A histidine, able both to stack against rings and to form hydrogen bonds, sits among aromatic and aliphatic side chains on a surface built mostly of β-strands. That surface belongs to the target, a halobacterial output domain-containing protein from Halobacteriales.

Target sequence: MRRRVTDGGNSVDPTDRTAVRDHLERFSGSGTVTETDDGTLRADFSGRTHVAVAPDGTLDTGMPLHSFAGTPERLVFDHDSGELRAELDGESVYVFRRP

Starting minibinder, 94 residues: GKDLELSASYDSEIKVDKARLEVEDDKAYLYVKYKDKEQRLEIKDAELLKGYKQDEVIYEKGLIKIKASDENGKKAEIFIESDDGKSSIRIREQ

Folding the sequences together gives this model.
């Protein structure tokens, strides 16, 4: 029986703190996720890039020249490809690719 | 004076059909819209854009060009380029 890869296991409610932490640690590496005083979960990557998810589900990503901030309905972690997709109404509106 | 230029290319994708620039104090924001969903990008190191207002936005295939000027008529251009799933932002000031 073939297991479905696009299931909710990689698609995360951004307000589900346990799921976000688990997926973000898998995405960025065990022990690399920090939590700020307001509960924001943050992972830093090479090249001064980052991903941060606030308790209310707000996604903040940083790149050398810009930062993105939005409140997606879903976060989709593609751990094999190193992509994090922010989705609204089933549409990917921003893609962060792990360095 | 010589033109100043800042640029960065990304292994990230900015999905955008329309864009607008908003500059408040020393912060600059790009509001990008894709399929009626608007997201905000903050432009880092945006001190060079202080006092600028958007004059015109030009939409070409794979390129959005925002022309802006300040109160003294100094010009700046912001380019949002997309190619093969990668995006770049480039800022040029006259």
């Amino acid at each position: 029986m073939r297991r479905r890869v696009t299931d909710g296991g990689n698609s995360v409610d951004p307000t589900d703190r346990t799921a976000v932490r688990d997926h973000l640690e898998r995405f960025s590496g065990s022990g690399t996720v920090t939590e700020t005083d307001d509960g924001t979960l943050r992972a830093d990557f090479s090249g001064r890039t980052h991903v941060a998810v606030a308790p209310d589900g707000t996604l903040d990503t940083g790149m050398p020249l810009h930062s993105f901030a939005g409140t997606p309905e879903r976060l989709v972690f593609d751990h094999d490809s190193g992509e994090l997709r922010a989705e609204l109404d089933g549409e990917s509106v921003y893609v962060f690719r792990r360095p | 004076g010589k033109d100043l230029e800042l640029s960065a290319s990304y292994d990230s994708e900015i999905k955008v059909d329309k864009a607008r620039l908003e500059v408040e104090d020393d912060k600059a924001y790009l509001y990008v819209k894709y399929k009626d969903k608007e997201q905000r990008l903050e432009i880092k190191d945006a001190e060079l854009l202080k006092g600028y207002k958007q004059d015109e936005v030009i939409y070409e295939k794979g390129l959005i060009k925002i022309k802006a000027s300040d109160e003294n008529g100094k010009k700046a251009e912001i380019f949002i380029e997309s190619d093969d799933g990668k995006s770049s932002i480039r800022i040029r000031e006259q």

All structures and outcomes here are computed from models of the interface, not measured. Each round changes the binder and compares it with the reference, the best design so far.

Round 1. What does Ile14Pro/Glu42Leu do to the starting design?

Prediction: affinity falls. Proline restricts a binder loop, and leucine removes a charge from the binder's fourth strand. Neither design docks reliably, so the comparison is uncertain and contacts cannot explain it.

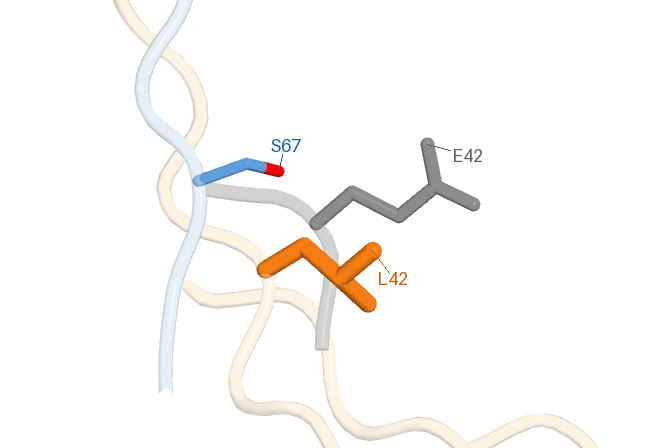
Glu42Leu near target Ser67, with the old side chain gray, the new one orange and target residues blue. The close-ups each come from a single predicted structure, whose polar contacts are dashed; the discussion ignores those that don't recur across predictions.

Round 2. How does Tyr10Ala/Gln39Glu fare?

Prediction: a loss, again between uncertain models. The loop gives up an aromatic ring and the fourth strand gains a negative charge, but no dependable binding mode emerges.

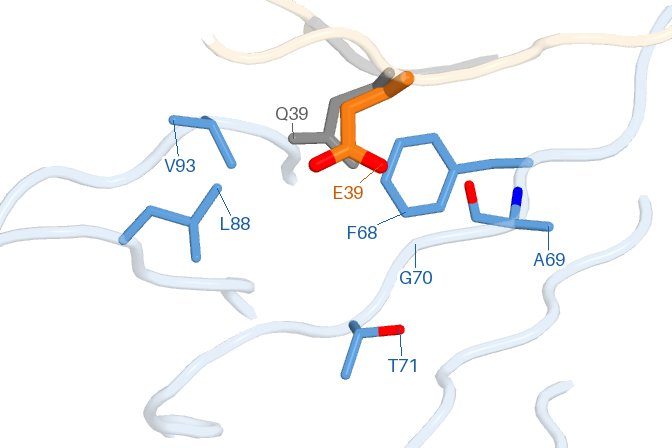
Gln39Glu with target Phe68, Ala69, Leu88 and Val93.

Round 3. What follows from Tyr10Phe/Arg40Tyr/Glu42Leu?

Prediction: the set is deleterious, with the same doubt. Making the loop and fourth strand more hydrophobic at these positions leaves the binder's placement unresolved.

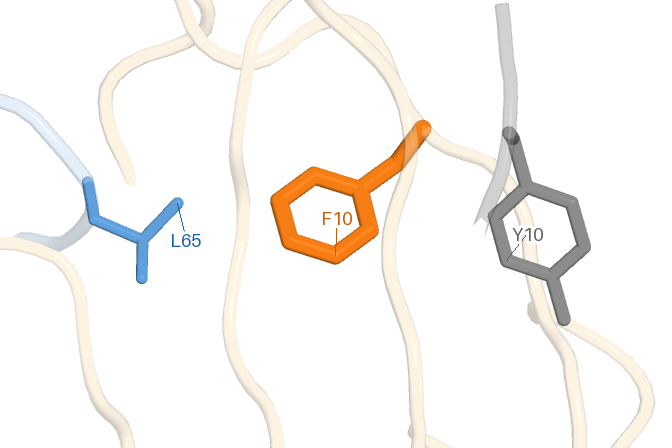
Tyr10Phe near target Leu65, with the old binder laid onto the new pose.

Round 4. What is the effect of the loop changes Asp11Thr/Ser12Phe?

Prediction: affinity rises, and this becomes the reference. The binder now docks in a credible position, with its Phe12 against target His66 and Tyr94 and its Thr11 grazing target Met63 and Arg97. The new ring plausibly supplies aromatic packing that serine cannot, although the two changes are not tested separately.

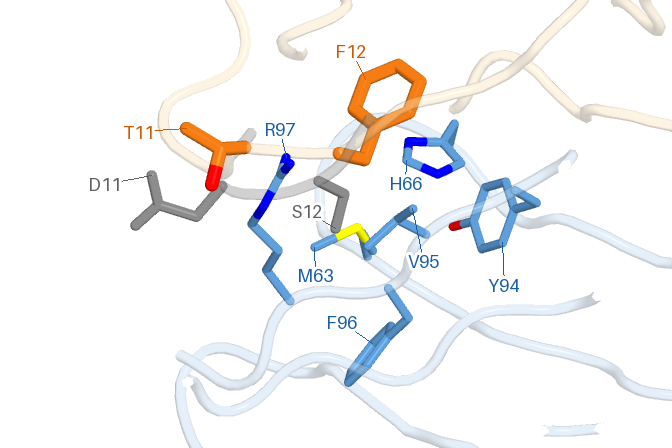
Asp11Thr/Ser12Phe with target Met63, His66, Tyr94 and Arg97.

Round 5. How does Phe12Ala/Lys35Arg compare?

Prediction: a large loss, with no reliable docking. In the reference, binder Phe12 meets target His66 and Tyr94, while binder Lys35, in another loop, forms a salt bridge with target Glu91. Arginine keeps that positive charge, so the missing ring is the likelier cause.

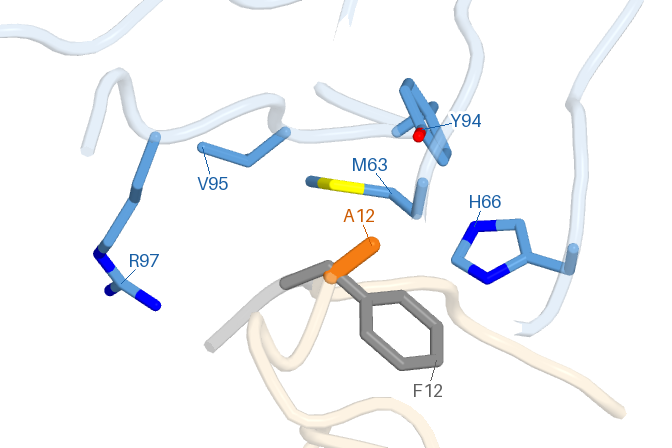
Phe12Ala with target Met63, His66 and Tyr94.

Round 6. What about Phe12Tyr/Lys15Glu?

Prediction: affinity falls steeply, and the placement becomes uncertain. The binder's loop residue Lys15 normally pairs with target Glu91 and both hydrogen-bonds to and rests against target Ser92 and Val93. Reversing its charge could create repulsion, and the tyrosine hydroxyl may be awkward to bury.

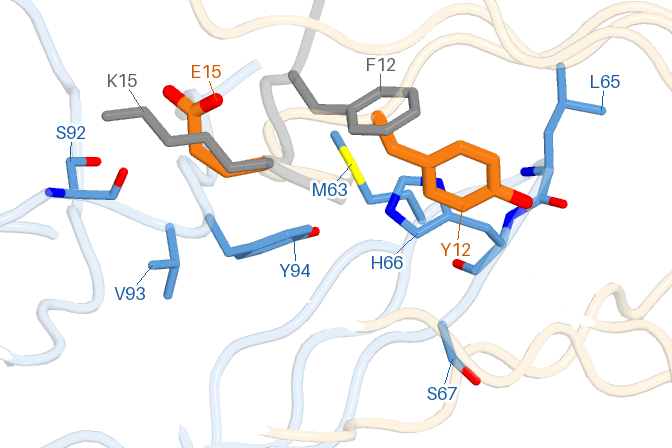
Phe12Tyr/Lys15Glu laid onto the earlier pose, with target His66, Ser92, Val93 and Tyr94.

Round 7. What does Leu6Glu/Glu13Leu/Leu41Ser do?

Prediction: it strongly destabilizes the complex, leaving no trustworthy arrangement. In the reference, binder Leu41 on the fourth strand covers target His66 and Phe68, while Leu6 on the first brushes target Leu65. The binder's loop residue Glu13 forms a salt bridge with target Arg97. Nonpolar packing and charge pairing probably both suffer.

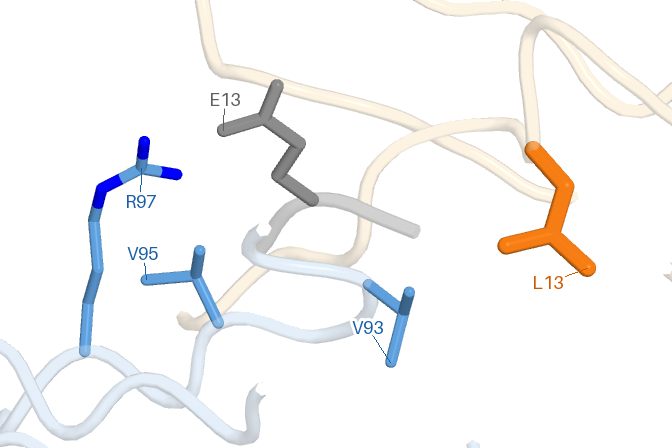
Glu13Leu laid onto the earlier pose, with target Val93, Val95 and Arg97.

Round 8. How does the fourth strand respond to Arg40Val/Leu41Gln?

Prediction: the design binds much more weakly and has no settled position. Binder Arg40 bonds to target Ala69 through its backbone, which valine could also do. Suspicion therefore falls more on the polar glutamine replacing leucine against target His66 and Phe68.

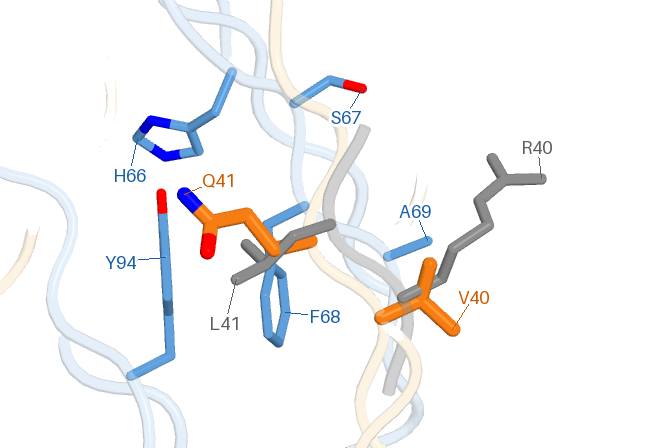
Arg40Val/Leu41Gln laid onto the earlier pose, with target His66, Phe68 and Ala69.

Round 9. What happens with Glu13Gln/Leu41Lys?

Prediction: a large loss, and docking is again doubtful. Glutamine resembles glutamate in shape but cannot form the salt bridge with target Arg97. Lysine meanwhile brings a charge to the patch at target His66 and Phe68. Either could be responsible.

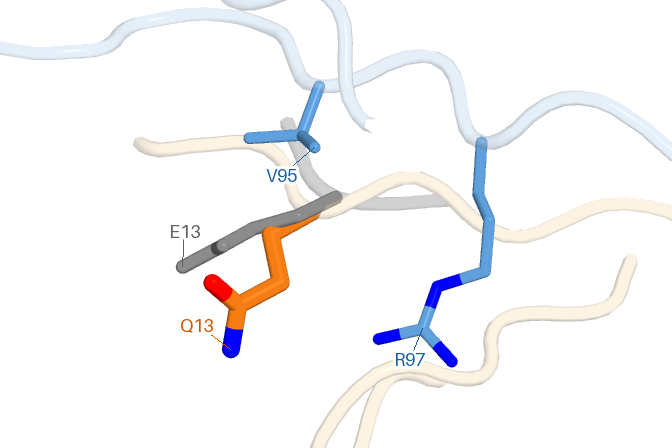
Glu13Gln with target Val95 and Arg97.

Round 10. How does Ala8Phe/Leu48Phe fare?

Prediction: a gain, and both changes carry forward. Binder position 8, on the first strand, loses its contact with target Leu65, and neither it nor loop position 48 touches the target consistently. Binder Tyr34 gains packing against target Glu91, but the contacts offer no direct explanation.

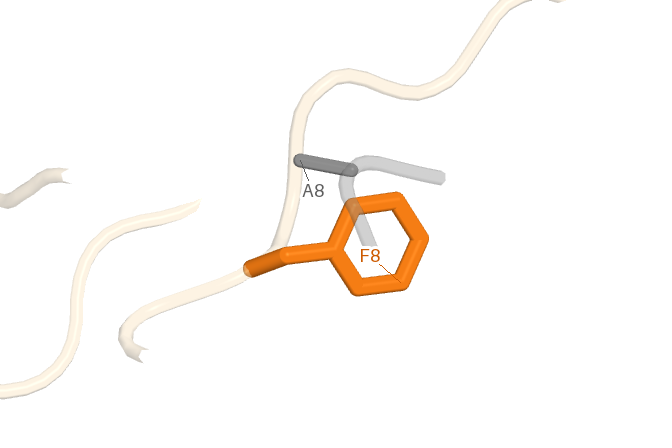
Ala8Phe, with the old binder laid onto the new pose and no target residue close enough to draw.

Round 11. What follows from Glu13Arg/Lys35Gln/Arg40Lys?

Prediction: the set is strongly deleterious, with no dependable placement. Binder position 13 now offers a like charge to target Arg97, and position 35 loses the charge that pairs with target Glu91. These probably matter more than the conservative change at position 40.

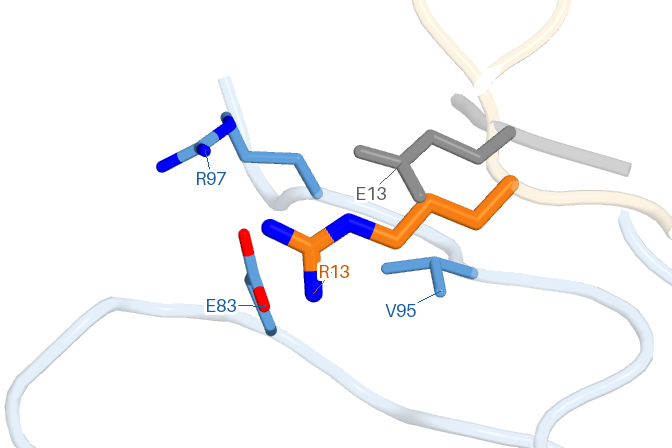
Glu13Arg with target Glu83, Val95 and Arg97.

Round 12. What does Thr11Ser/Ile14Pro do in the loop?

Prediction: affinity falls. Proline gives up isoleucine's packing against target Phe68 and Tyr94. Binder position 11 leaves target Met63 and moves its backbone pairing from target Arg97 to Val95, displacing binder Glu13, while still hydrogen-bonding to that arginine. The loop appears to slip, and new contacts from binder Phe8 and Tyr10 to target His66 seem not to compensate.

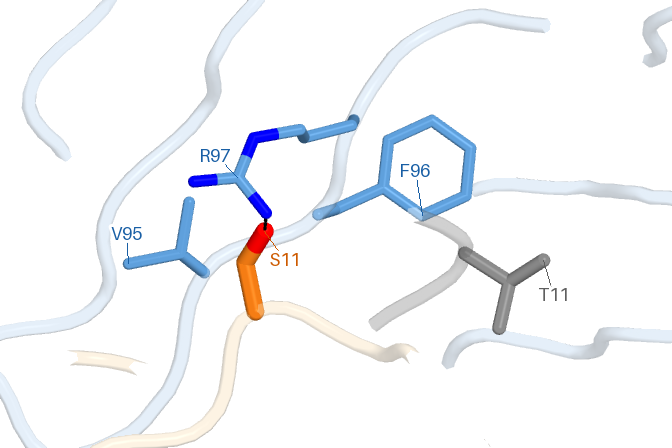
Thr11Ser with target Val95, Phe96 and Arg97, the old binder laid onto the new pose.

Round 13. How does Arg40Tyr/Glu42Lys compare?

Prediction: binding is much weaker, and the docking is unreliable. In the reference, these binder positions pair with target Ala69 and Ser67 through their backbones. Such bonds need no particular side chain, so they leave the loss unexplained; altered bulk or charge may disturb the strand.

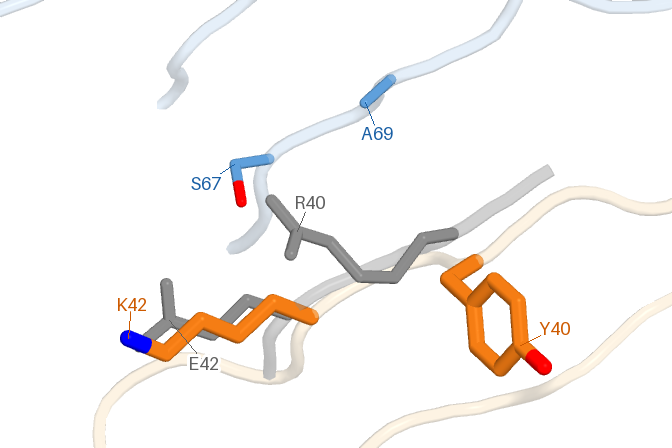
Arg40Tyr/Glu42Lys with target Ser67 and Ala69.

Round 14. What is the effect of Tyr34Arg/Arg40Trp?

Prediction: the complex is greatly destabilized and loses its defined arrangement. Tyr34, on the binder's third strand, hydrogen-bonds to target Glu91 and lies against it and target Val93. Arginine might pair with the acid but lacks the ring, while tryptophan may crowd the strand pairing at target Ala69.

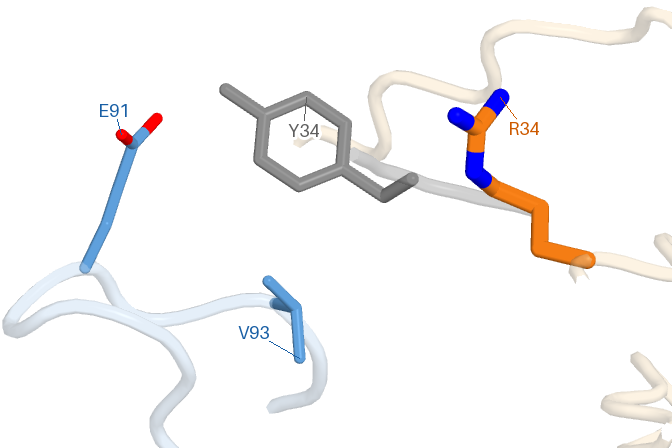
Tyr34Arg laid onto the earlier pose, with target Glu91 and Val93.

Round 15. What about Tyr10Ser/Asp83Val/Gly85Asp?

Prediction: the set is beneficial and becomes the reference. Binder position 10 only skims target Arg97 before and after, while binder positions 83, on the seventh strand, and 85, in a loop, make no lasting contact. Binder Tyr34 even loses its packing against target Glu91, so contacts do not account for the gain.

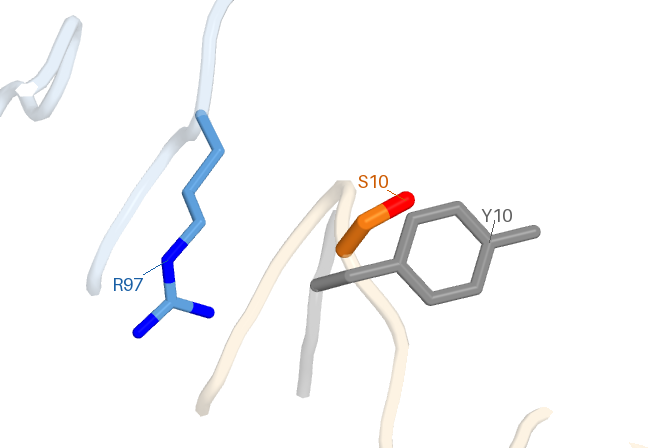
Tyr10Ser beside target Arg97.

Round 16. What happens with Thr11Val/Lys15Ser?

Prediction: affinity falls sharply, and the binder shifts. Its position 11 lets go of target Met63 and Arg97, position 15 of target Ser92 and Val93, and Phe12 of target Met63 and His66. Losing threonine's hydroxyl or lysine's reach may loosen the loop, despite new contacts elsewhere with target Leu88 and Asp89.

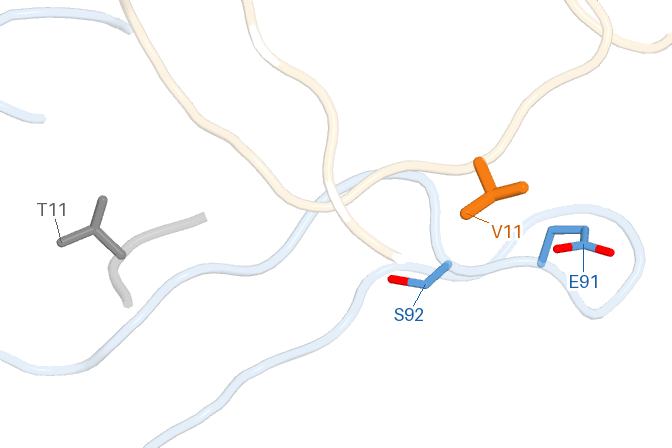
Thr11Val with target Glu91 and Ser92, the old binder laid onto the new pose.

Round 17. How does Thr11Asp/Glu13Lys fare?

Prediction: a large loss. Both positions keep their backbone bonds, but position 13 loses its salt bridge to target Arg97 and position 11 its packing against target Met63. The new aspartate touches that arginine without restoring the bridge. Backbone pairing alone appears insufficient in this arrangement.

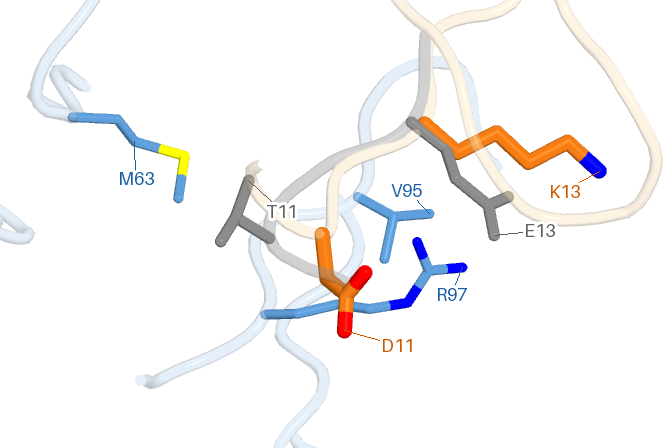
Thr11Asp/Glu13Lys with target Met63, Val95 and Arg97.

Round 18. What does Ile14Pro/Glu38Asp do?

Prediction: the design binds more tightly and becomes the reference. Proline again forfeits packing against target Phe68 and Tyr94, merely grazing target Val93, while binder Asp38 on the fourth strand brushes target Ala69, Gly70 and Thr71. The binder shifts: its Thr11 and Phe12 leave target Met63, its Phe8 meets target His66, and its Ser10 hydrogen-bonds to target His66 and Tyr94.

Ile14Pro accompanies predicted losses in rounds 1 and 12, so its value seems to depend on context. Binder Ser10, absent from both, may suit the shifted loop, though Asp38 could also contribute.

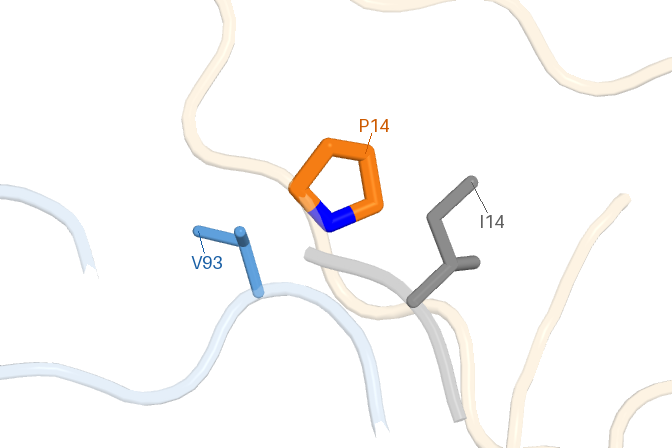
Ile14Pro near target Val93, with the old binder laid onto the new pose.

Round 19. What follows from Glu13Asn/Lys65Arg/Ser69Thr?

Prediction: the set is about neutral, and the reference stays. Binder Glu13 now makes only a backbone bond with target Val93, which asparagine preserves. With the salt bridge already gone, its charge appears dispensable. The other changes, on the binder's sixth strand, make no persistent contact, and binder Lys44 loses packing against target His66 without evident cost.

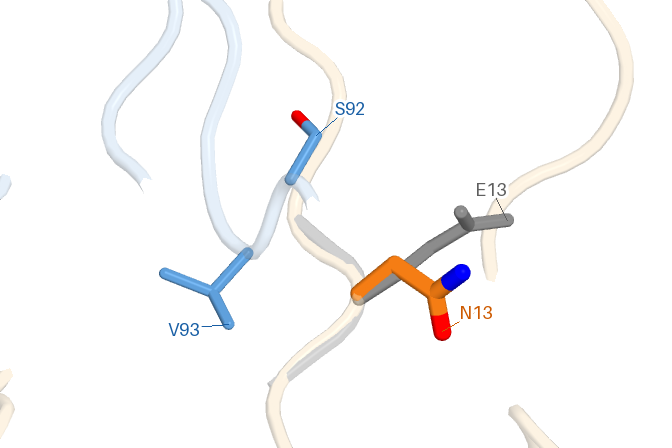
Glu13Asn with target Ser92 and Val93.

The best design comes from round 18 and also carries the changes of rounds 4, 10 and 15. Its interface is confidently modelled, and it is predicted to bind much more tightly than the start.

Final sequence: GKDLELSFSSTFEPKVDKARLEVEDDKAYLYVKYKDKDQRLEIKDAEFLKGYKQDEVIYEKGLIKIKASDENGKKAEIFIESVDDKSSIRIREQ

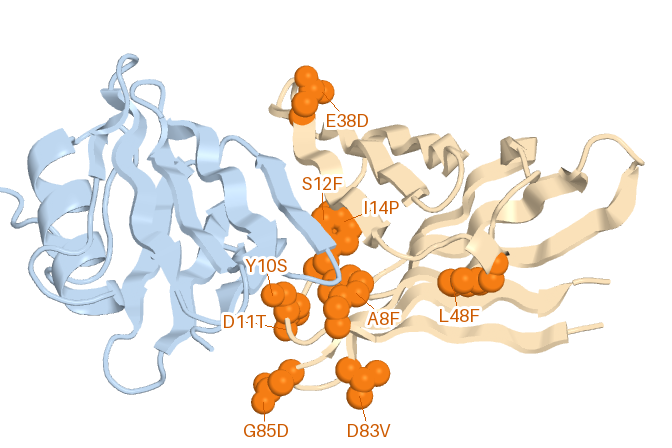
The final complex, target pale blue and binder pale orange, with side chains that differ from the start as orange spheres.

The predictions favor a binder that pairs its backbone with two stretches of the target. Binder positions 40, 42 and 44 bond to target Ala69, Ser67 and Leu65, while positions 11 and 13 bond to target Val95 and Val93. Aromatic or nonpolar side chains cover the nearby rings, with binder Phe8 and Leu41 against target His66 and binder Phe12 against target Phe68. Small hydroxyl-bearing residues suit binder position 10, which reaches target His66 and Tyr94, and position 11, which reaches target Arg97.

Complementary charges complete the modelled interface: binder Lys15 with target Glu91, binder Lys35 with target Asp89 (which binder Tyr34 also hydrogen-bonds), and an acid for target Arg97, supplied first by binder Glu13 and finally by Asp85. Although every change is tested in combination, the predictions argue against polar residues at binder position 41, replacing its Phe12 or Tyr34, bulky aromatics at its position 40, and removing or reversing a charge that is part of a salt bridge.